A minibinder against a DUF4365 domain-containing protein from Nostocales

The surface covered by the binder was a stretch of strands flanked by loops. The strands offered mostly polar and charged side chains, while the loops presented a leucine on one side and a proline and phenylalanine on the other, each near charged residues.

Target sequence: MSLNTQKEDFSYAYVYAVTATAGYSLQAATRRLDDSGIDATITVPGKLNSKRLPRFDVQIKSTSQDVLKETLIKYRLSTKNYDELREDDPFVPQLLIVVLVPEAVSDWLSQTEESLCLFRCGYWLSLRGQPAVDNKTSITVEIKRQNIFSPDALKTIMSRIAVGESL

The starting binder, 71 residues long: MSKREKELYELAREMEEETERVKDADEMLKLVVEYMWYLKKYYSLRKTPAFKAAKRALEEMAERYEELAEQ

Predicted structure:
Amino acid sequence: MSLNTQKEDFSYAYVYAVTATAGYSLQAATRRLDDSGIDATITVPGKLNSKRLPRFDVQIKSTSQDVLKETLIKYRLSTKNYDELREDDPFVPQLLIVVLVPEAVSDWLSQTEESLCLFRCGYWLSLRGQPAVDNKTSITVEIKRQNIFSPDALKTIMSRIAVGESL
Amino acid sequence: MSKREKELYELAREMEEETERVKDADEMLKLVVEYMWYLKKYYSLRKTPAFKAAKRALEEMAERYEELAEQ
Repeated sequence: MSLNTQKEDFSYAYVYAVTATAGYSLQAATRRLDDSGIDATITVPGKLNSKRLPRFDVQIKSTSQDVLKETLIKYRLSTKNYDELREDDPFVPQLLIVVLVPEAVSDWLSQTEESLCLFRCGYWLSLRGQPAVDNKTSITVEIKRQNIFSPDALKTIMSRIAVGESL
Repeated sequence: MSKREKELYELAREMEEETERVKDADEMLKLVVEYMWYLKKYYSLRKTPAFKAAKRALEEMAERYEELAEQ
């Protein structure tokens, strides 16, 4: 298994931990669905504000590069993924999650009897409605550092989806 | 009717069969998401009767989930 694959698997663990803590379901797509750009779907397993099974699709990216700036994360996203995520009329809402992971695997996780700490942090972004670009292979997207993908953020995201608010 | 429209009607039939067969809430929830992923592949046809029939079958599956989850 490549280090890139191992890092991606670790980033799913981060997203799963946040999702489970919020009380929501996460379902990871199989490799047969890679053509759709969907990595997973997060669902409220019930009603929220009269909306049955509010849910959204995610693309989950990981990076060990120095993308964290003073107020922003600058992440280089493929044009294919950008075009998928910017769709203005998606079947369900779509989000990008970028998980920052240390370079050394030994720094990914700290385990004691009291706690398990996953390093470092995931951030979320909606690209819905963003304009088409002429870029050939990639575009740098900017994610606000305040957009931490936390259980509280996830609950807020789902509340907005349930009432049809844009993110 | 195109090949893809026929496939959508077949997906609708499959969803109807699974909605009746499945009795476990957790399994039903997984199926709702999986069939949504299948339907997304046909989203260019979203205005057709075939797509609307498949979407209605998915909504009925979601309704069945709620019934199972309340048991």

The binder's second helix lay across the strands, with its third helix and the connecting loop completing the interface. All structures and binding effects described here were predicted, and none was measured. Each step applied several edits to the working design, the best found so far. Edited residues always belong to the binder, and the partners they touched to the target.

1. Arginine went in place of Val32, which touched target Leu53; glutamine in place of Glu34, which grazed Gln27; and arginine in place of Tyr43, which lay against Asp89, Pro90 and Phe91 and hydrogen-bonded to the Asp89 backbone. Scored against the target, the variant showed a large predicted loss in affinity. No reliable pose emerged, possibly because two charges had entered largely nonpolar contacts.

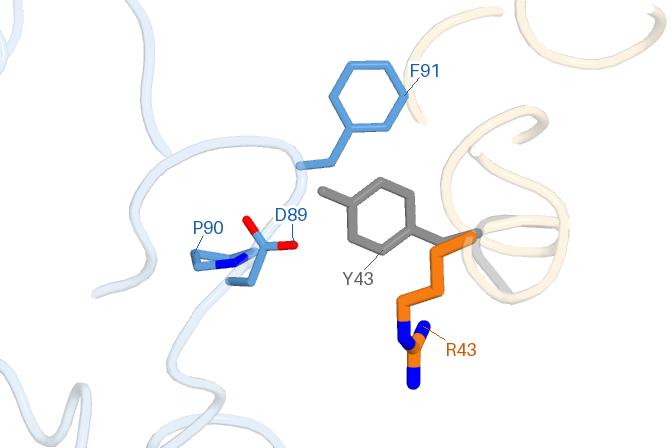
Arginine (orange) in place of Tyr43 (gray), overlaid on the earlier pose, with target Asp89, Pro90 and Phe91 (blue). Here and below, any dashes link polar atoms that lie close in one sampled model; the text goes by what most predictions agree on, which may be fewer bonds.

2. Tyrosine was put in place of Val33, which sat against target Gln27 and Thr41; methionine in place of Tyr43, beside Phe91; and glycine in place of Glu66, the salt-bridge partner of Arg52. Predicted binding deteriorated sharply, and the complex could not be modelled with confidence. Tyrosine may have crowded the strands, while glycine tends to destabilize helices.

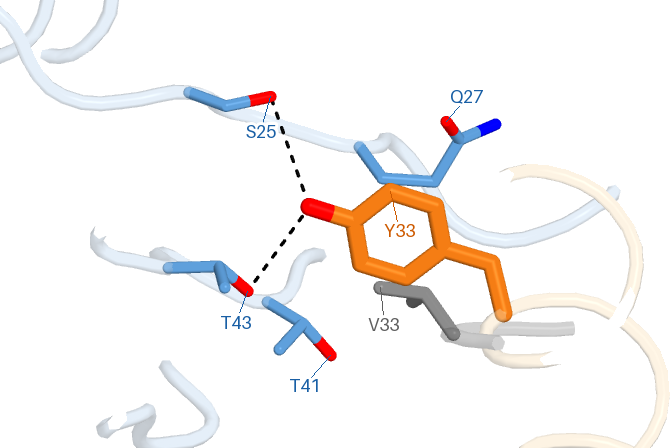
Tyrosine in place of Val33, with target Gln27 and Thr41.

3. Alanine went in place of Met28, which had no lasting target contact, and arginine in place of Trp37, which spanned target Gln27, Ala28, Ala29 and Leu33 and hydrogen-bonded to Thr41. The computed effect was strongly unfavorable, leaving no dependable pose. Arginine probably could not replace the broad indole ring, though shortening Met28 might also have loosened the binder's fold.

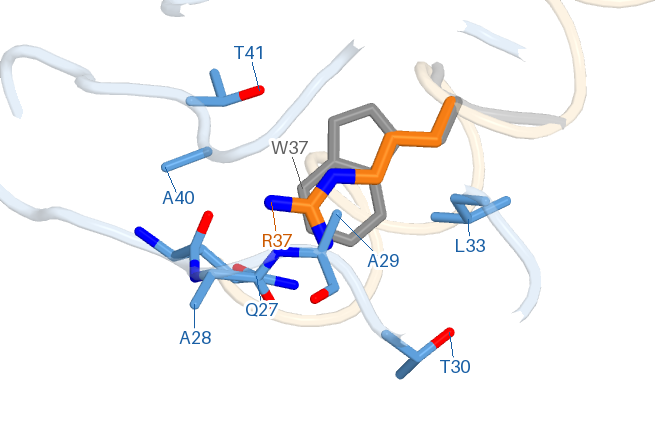
Arginine in place of Trp37, overlaid on the earlier pose, with target Gln27, Ala28, Ala29 and Thr41.

4. Arginine was put in place of Lys30, which had a backbone hydrogen bond with target Gln27; isoleucine in place of Ala62, which touched Arg52; and phenylalanine in place of Glu66, which met Lys47 and paired with Arg52. Against the baseline, these edits raised predicted affinity and gave a new working design. Arg30 kept the bond, Ile62 reached target Leu53, and Phe66 covered Gly46, Lys47, Arg52 and Leu53. Binder Lys40 also gained a hydrogen bond to target Gln94. Burying the leucine and the aliphatic stems of the basic residues plausibly outweighed the lost salt bridge.

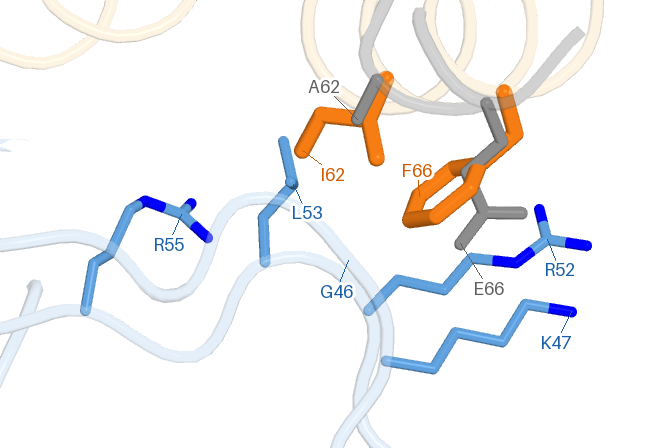
Phenylalanine in place of Glu66 and isoleucine in place of Ala62, with target Lys47, Arg52 and Leu53.

5. Phenylalanine went in place of Val33, against target Gln27 and Thr41; tryptophan in place of Leu58, which brushed Arg55 and Phe91; and alanine in place of Glu63, then only skimming Arg52. The variant showed a large loss in computed affinity. Trp58 settled against both its neighbors, but Phe33 exchanged Thr41 for Thr43, and binder Arg30 lost hold of target Gln27. The added bulk may have displaced the second helix.

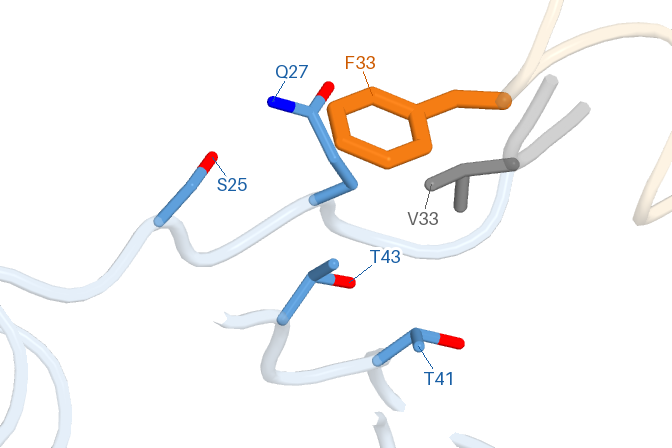
Phenylalanine in place of Val33, with target Gln27, Thr41 and Thr43.

6. Isoleucine was put in place of Leu29, which rested on target Leu53; methionine in place of Leu58, near Arg55 and Phe91; and tryptophan in place of Phe66, on the Gly46–Leu53 loop. Modelled binding deteriorated greatly. Ile29 added target Pro45 and Met58 met Phe91, but Trp66 gave up Gly46 and Leu53, and binder Ile62 left Arg52. The larger ring seemed to fit this loop less closely.

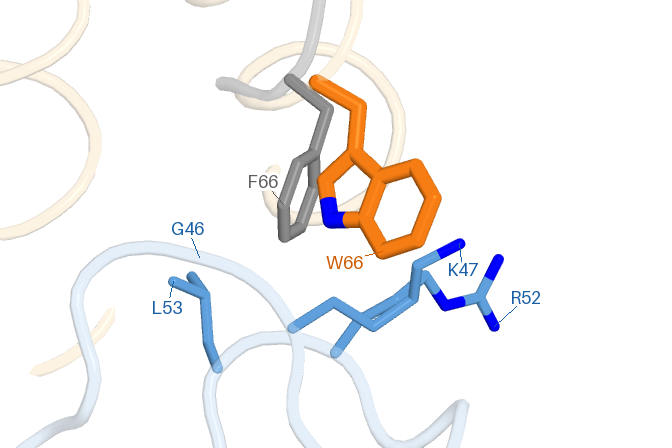
Tryptophan in place of Phe66, with target Gly46, Lys47, Arg52 and Leu53.

7. Glutamine went in place of Phe51, which touched target Phe91, and valine in place of Phe66, which covered Leu53 and its loop. The predicted effect was very unfavorable, and no convincing complex formed in the model. Removing an aromatic ring from each flank probably cost too much nonpolar contact.

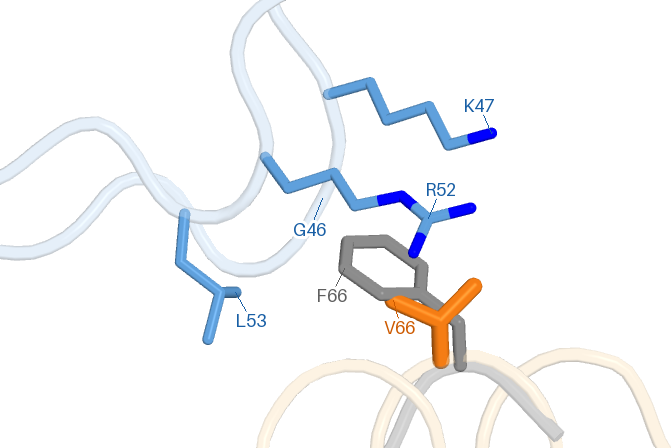
Valine in place of Phe66, overlaid on the earlier pose, with target Lys47, Arg52 and Leu53.

8. Glutamate was put in place of Tyr38, which touched target Leu33; tryptophan in place of Tyr43, on Pro90 and Phe91; and aspartate in place of Lys55, also on Phe91. Relative to the working design, expected affinity rose, and all three edits were carried forward. Trp43 preserved the hydrogen bond to the Asp89 backbone and lay across Asp89, Pro90 and Phe91, whereas Glu38 and Asp55 made little or no contact. The wider ring may have suited this proline-containing loop, although its share was not isolated.

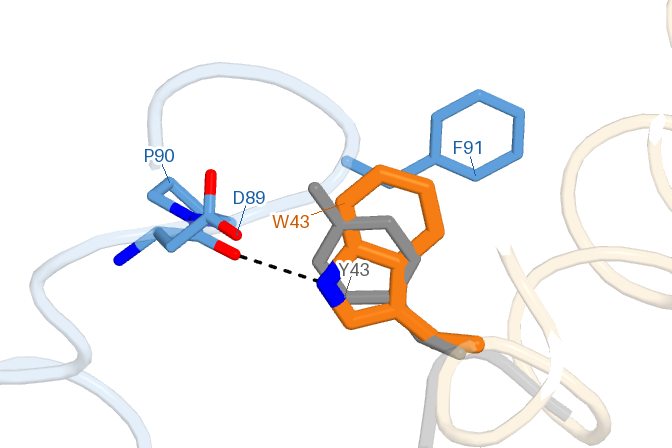
Tryptophan in place of Tyr43, with target Asp89, Pro90 and Phe91.

9. Arginine went in place of Trp43, on target Asp89 through Phe91; lysine in place of Arg46, which paired with Asp89; and glutamine in place of Phe66, over Leu53. The variant registered a steep predicted loss in affinity. Lys46 retained the salt bridge, but Arg43 merely grazed Glu87 and Gln66 hardly met its loop. Binder Tyr65 also lost its hydrogen bond to the target Pro45 backbone. Flexible polar chains were apparently poor substitutes for flat rings.

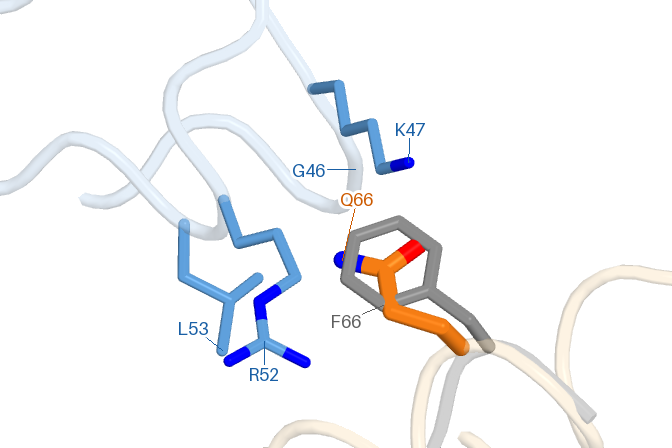
Glutamine in place of Phe66, with target Gly46, Lys47, Arg52 and Leu53.

10. Phenylalanine was put in place of Leu29, on target Leu53, and glutamine in place of Leu58, which skimmed Arg55. Predicted binding deteriorated. Gln58 made no steady contact, while Phe29 spread over Ser25, Thr43, Pro45 and Leu53. Binder Arg30 lost target Gln27 and binder Val33 lost Thr41, suggesting that the ring gained its contacts at its neighbors' expense.

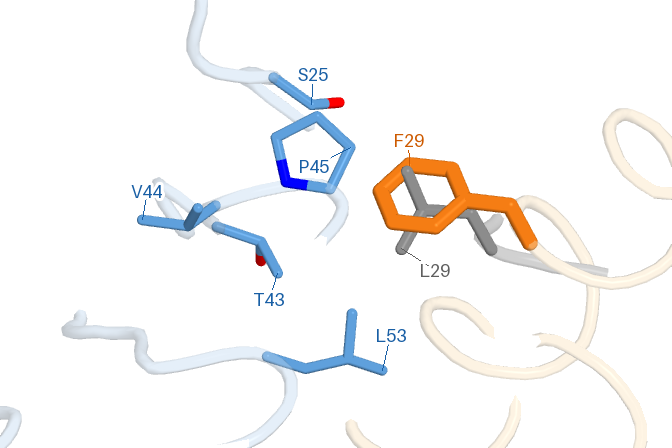
Phenylalanine in place of Leu29, with target Ser25, Thr43, Pro45 and Leu53.

11. Leucine went in place of Trp43, on target Pro90 and Phe91; tryptophan in place of Glu63, by now paired with Arg52; and tyrosine in place of Phe66, over Leu53. The computed effect was heavily unfavorable, with the pose left uncertain. Leucine's side chain cannot hydrogen-bond and tryptophan cannot form a salt bridge, so the tyrosine need not have been responsible.

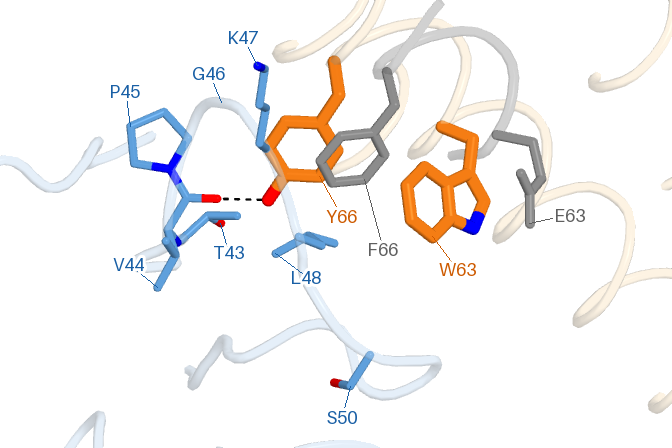
Tyrosine in place of Phe66 and tryptophan in place of Glu63, with target Pro45, Gly46 and Lys47.

12. Isoleucine was put in place of Leu29, on target Leu53; phenylalanine in place of Met36, which lay among Thr41, Arg55, Phe91 and Val92; and phenylalanine in place of Tyr65, which hydrogen-bonded to the Pro45 backbone. Predicted affinity fell far below baseline, and no trustworthy pose remained. Position 65 had lost its hydroxyl, and a rigid ring at 36 may have fitted badly.

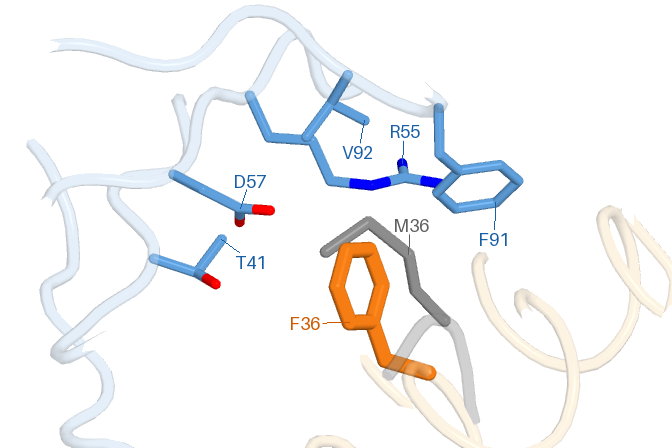
Phenylalanine in place of Met36, with target Arg55, Asp57, Phe91 and Val92.

13. Isoleucine went in place of Leu29, on target Leu53; alanine in place of Asp55, which grazed Phe91; and valine in place of Leu58, which grazed Arg55. The variant showed a severe computed loss in affinity and could not be placed reliably. These modest contacts did not explain the result, though beta-branched residues can weaken helices.

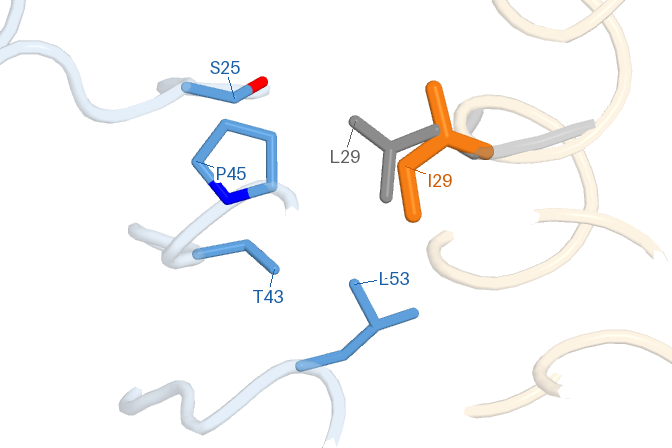
Isoleucine in place of Leu29, overlaid on the earlier pose, with target Pro45 and Leu53.

14. Tyrosine was put in place of both Arg30, bonded to target Gln27, and Phe51, against Phe91. Modelled binding deteriorated. Tyr30 kept the backbone hydrogen bond, but Tyr51 scarcely reached Phe91 and binder Met36 lost target Val92. Looser packing on that flank was a possible cause.

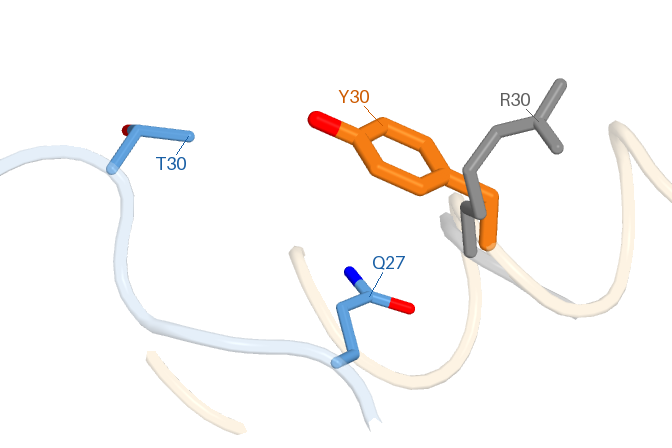
Tyrosine in place of Arg30, with target Gln27 and Thr30.

15. Leucine went in place of Glu34, which brushed target Gln27; isoleucine in place of Trp43, on Asp89 through Phe91; and glutamine in place of Phe51, also on Phe91. The predicted effect was strongly unfavorable, without a credible pose. Stripping two rings from around Phe91 probably left that loop poorly covered.

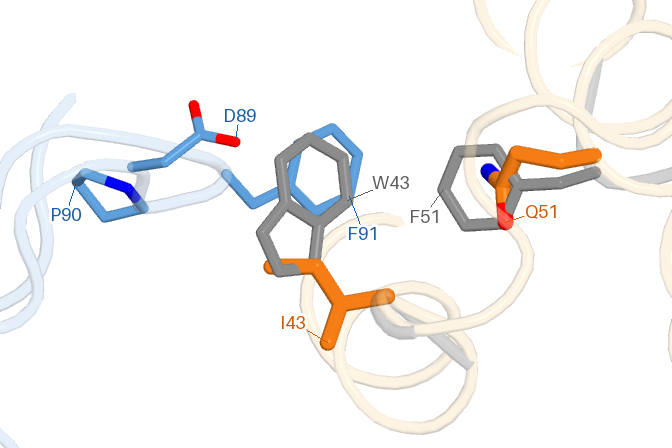
Isoleucine in place of Trp43 and glutamine in place of Phe51, overlaid on the earlier pose, with target Pro90 and Phe91.

16. Leucine was put in place of Glu63, the partner of target Arg52; glutamate in place of Tyr65, on Pro45 and Leu53; and tryptophan in place of Phe66, over the same loop. Expected affinity dropped far below that of the working design, and the pose was unresolved. The edits removed a salt bridge and probably set a charge against nonpolar surface.

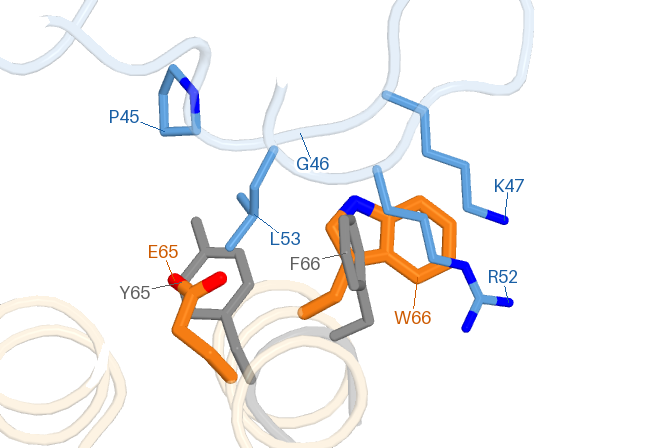
Tryptophan in place of Phe66 and glutamate in place of Tyr65, overlaid on the earlier pose, with target Pro45, Arg52 and Leu53.

17. Glutamine went in place of Met36, among target Thr41, Arg55, Phe91 and Val92, and lysine returned in place of Asp55, which skimmed Phe91. The variant showed a predicted gain in affinity and became the working design. Gln36 hydrogen-bonded to target Arg55 and Asp57 while still touching Phe91 and Val92. Lys55 leaned on Phe91, which binder Phe51 no longer contacted. An amide both donates and accepts hydrogen bonds, which plausibly suited the oppositely charged pair, though either edit could have contributed.

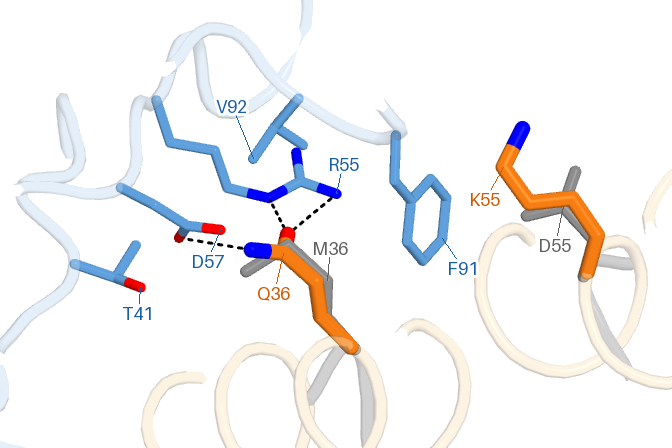
Glutamine in place of Met36 and lysine in place of Asp55, with target Arg55, Asp57 and Phe91.

18. Lysine was put in place of Leu29, on target Leu53; methionine in place of Val33, against Gln27 and Thr41; and asparagine in place of Glu63, paired with Arg52. Computed binding deteriorated drastically, yielding no firm pose. A charge beside Leu53, crowding at the strands and a broken ion pair were all possible causes.

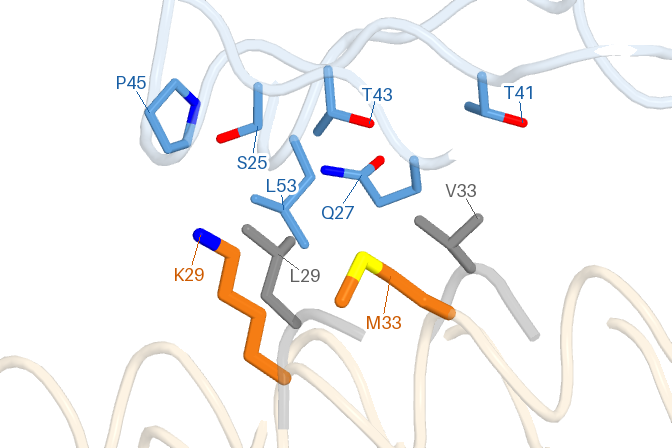
Methionine in place of Val33 and lysine in place of Leu29, with target Gln27, Thr41 and Leu53.

19. Lysine went in place of Gln36, bonded to target Arg55 and Asp57; histidine in place of Glu63, paired with Arg52; and arginine in place of Phe66, against Lys47 and Arg52. The predicted effect was highly unfavorable, and the binder could not be confidently positioned. Positive charges facing basic target residues probably caused repulsion.

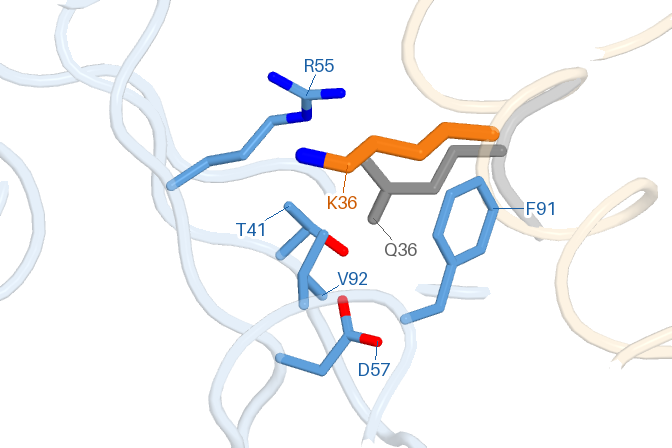
Lysine in place of Gln36, overlaid on the earlier pose, with target Arg55 and Asp57.

The best design came from step 17 and differed from the start by Arg30, Gln36, Glu38, Trp43, Ile62 and Phe66. Its interface was modelled with confidence, and its predicted binding was far better than the starting binder's.

Final sequence: MSKREKELYELAREMEEETERVKDADEMLRLVVEYQWELKKYWSLRKTPAFKAAKRALEEMIERYFELAEQ

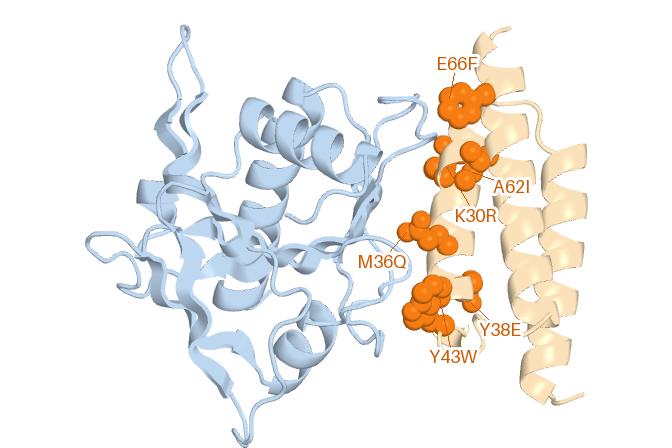
The final complex, with the target pale blue, the binder pale orange and the side chains changed from the start as orange spheres.

Since edits always came in groups, preferences at single positions remained inferences. Over the strands, the predictions favored a compact valine at binder position 33, tryptophan at 37 against target Gln27 through Ala29 and Thr41, and glutamine at 36 bridging target Arg55 and Asp57, with binder Lys40 also pairing with Asp57. On the target's Asp89–Phe91 loop, they favored a hydrogen-bonding aromatic at 43, preferably tryptophan, supported by binder Leu39, Arg46 and Lys55. Around target Leu53, they favored binder Leu29, Ile62, Tyr65 and Phe66, with Glu63 paired to target Arg52. They disfavored extra bulk at 29 and 33, nonaromatic residues at 37 and 43, replacement of Phe51, Tyr65 or Phe66, and new positive charge facing the target's basic side chains.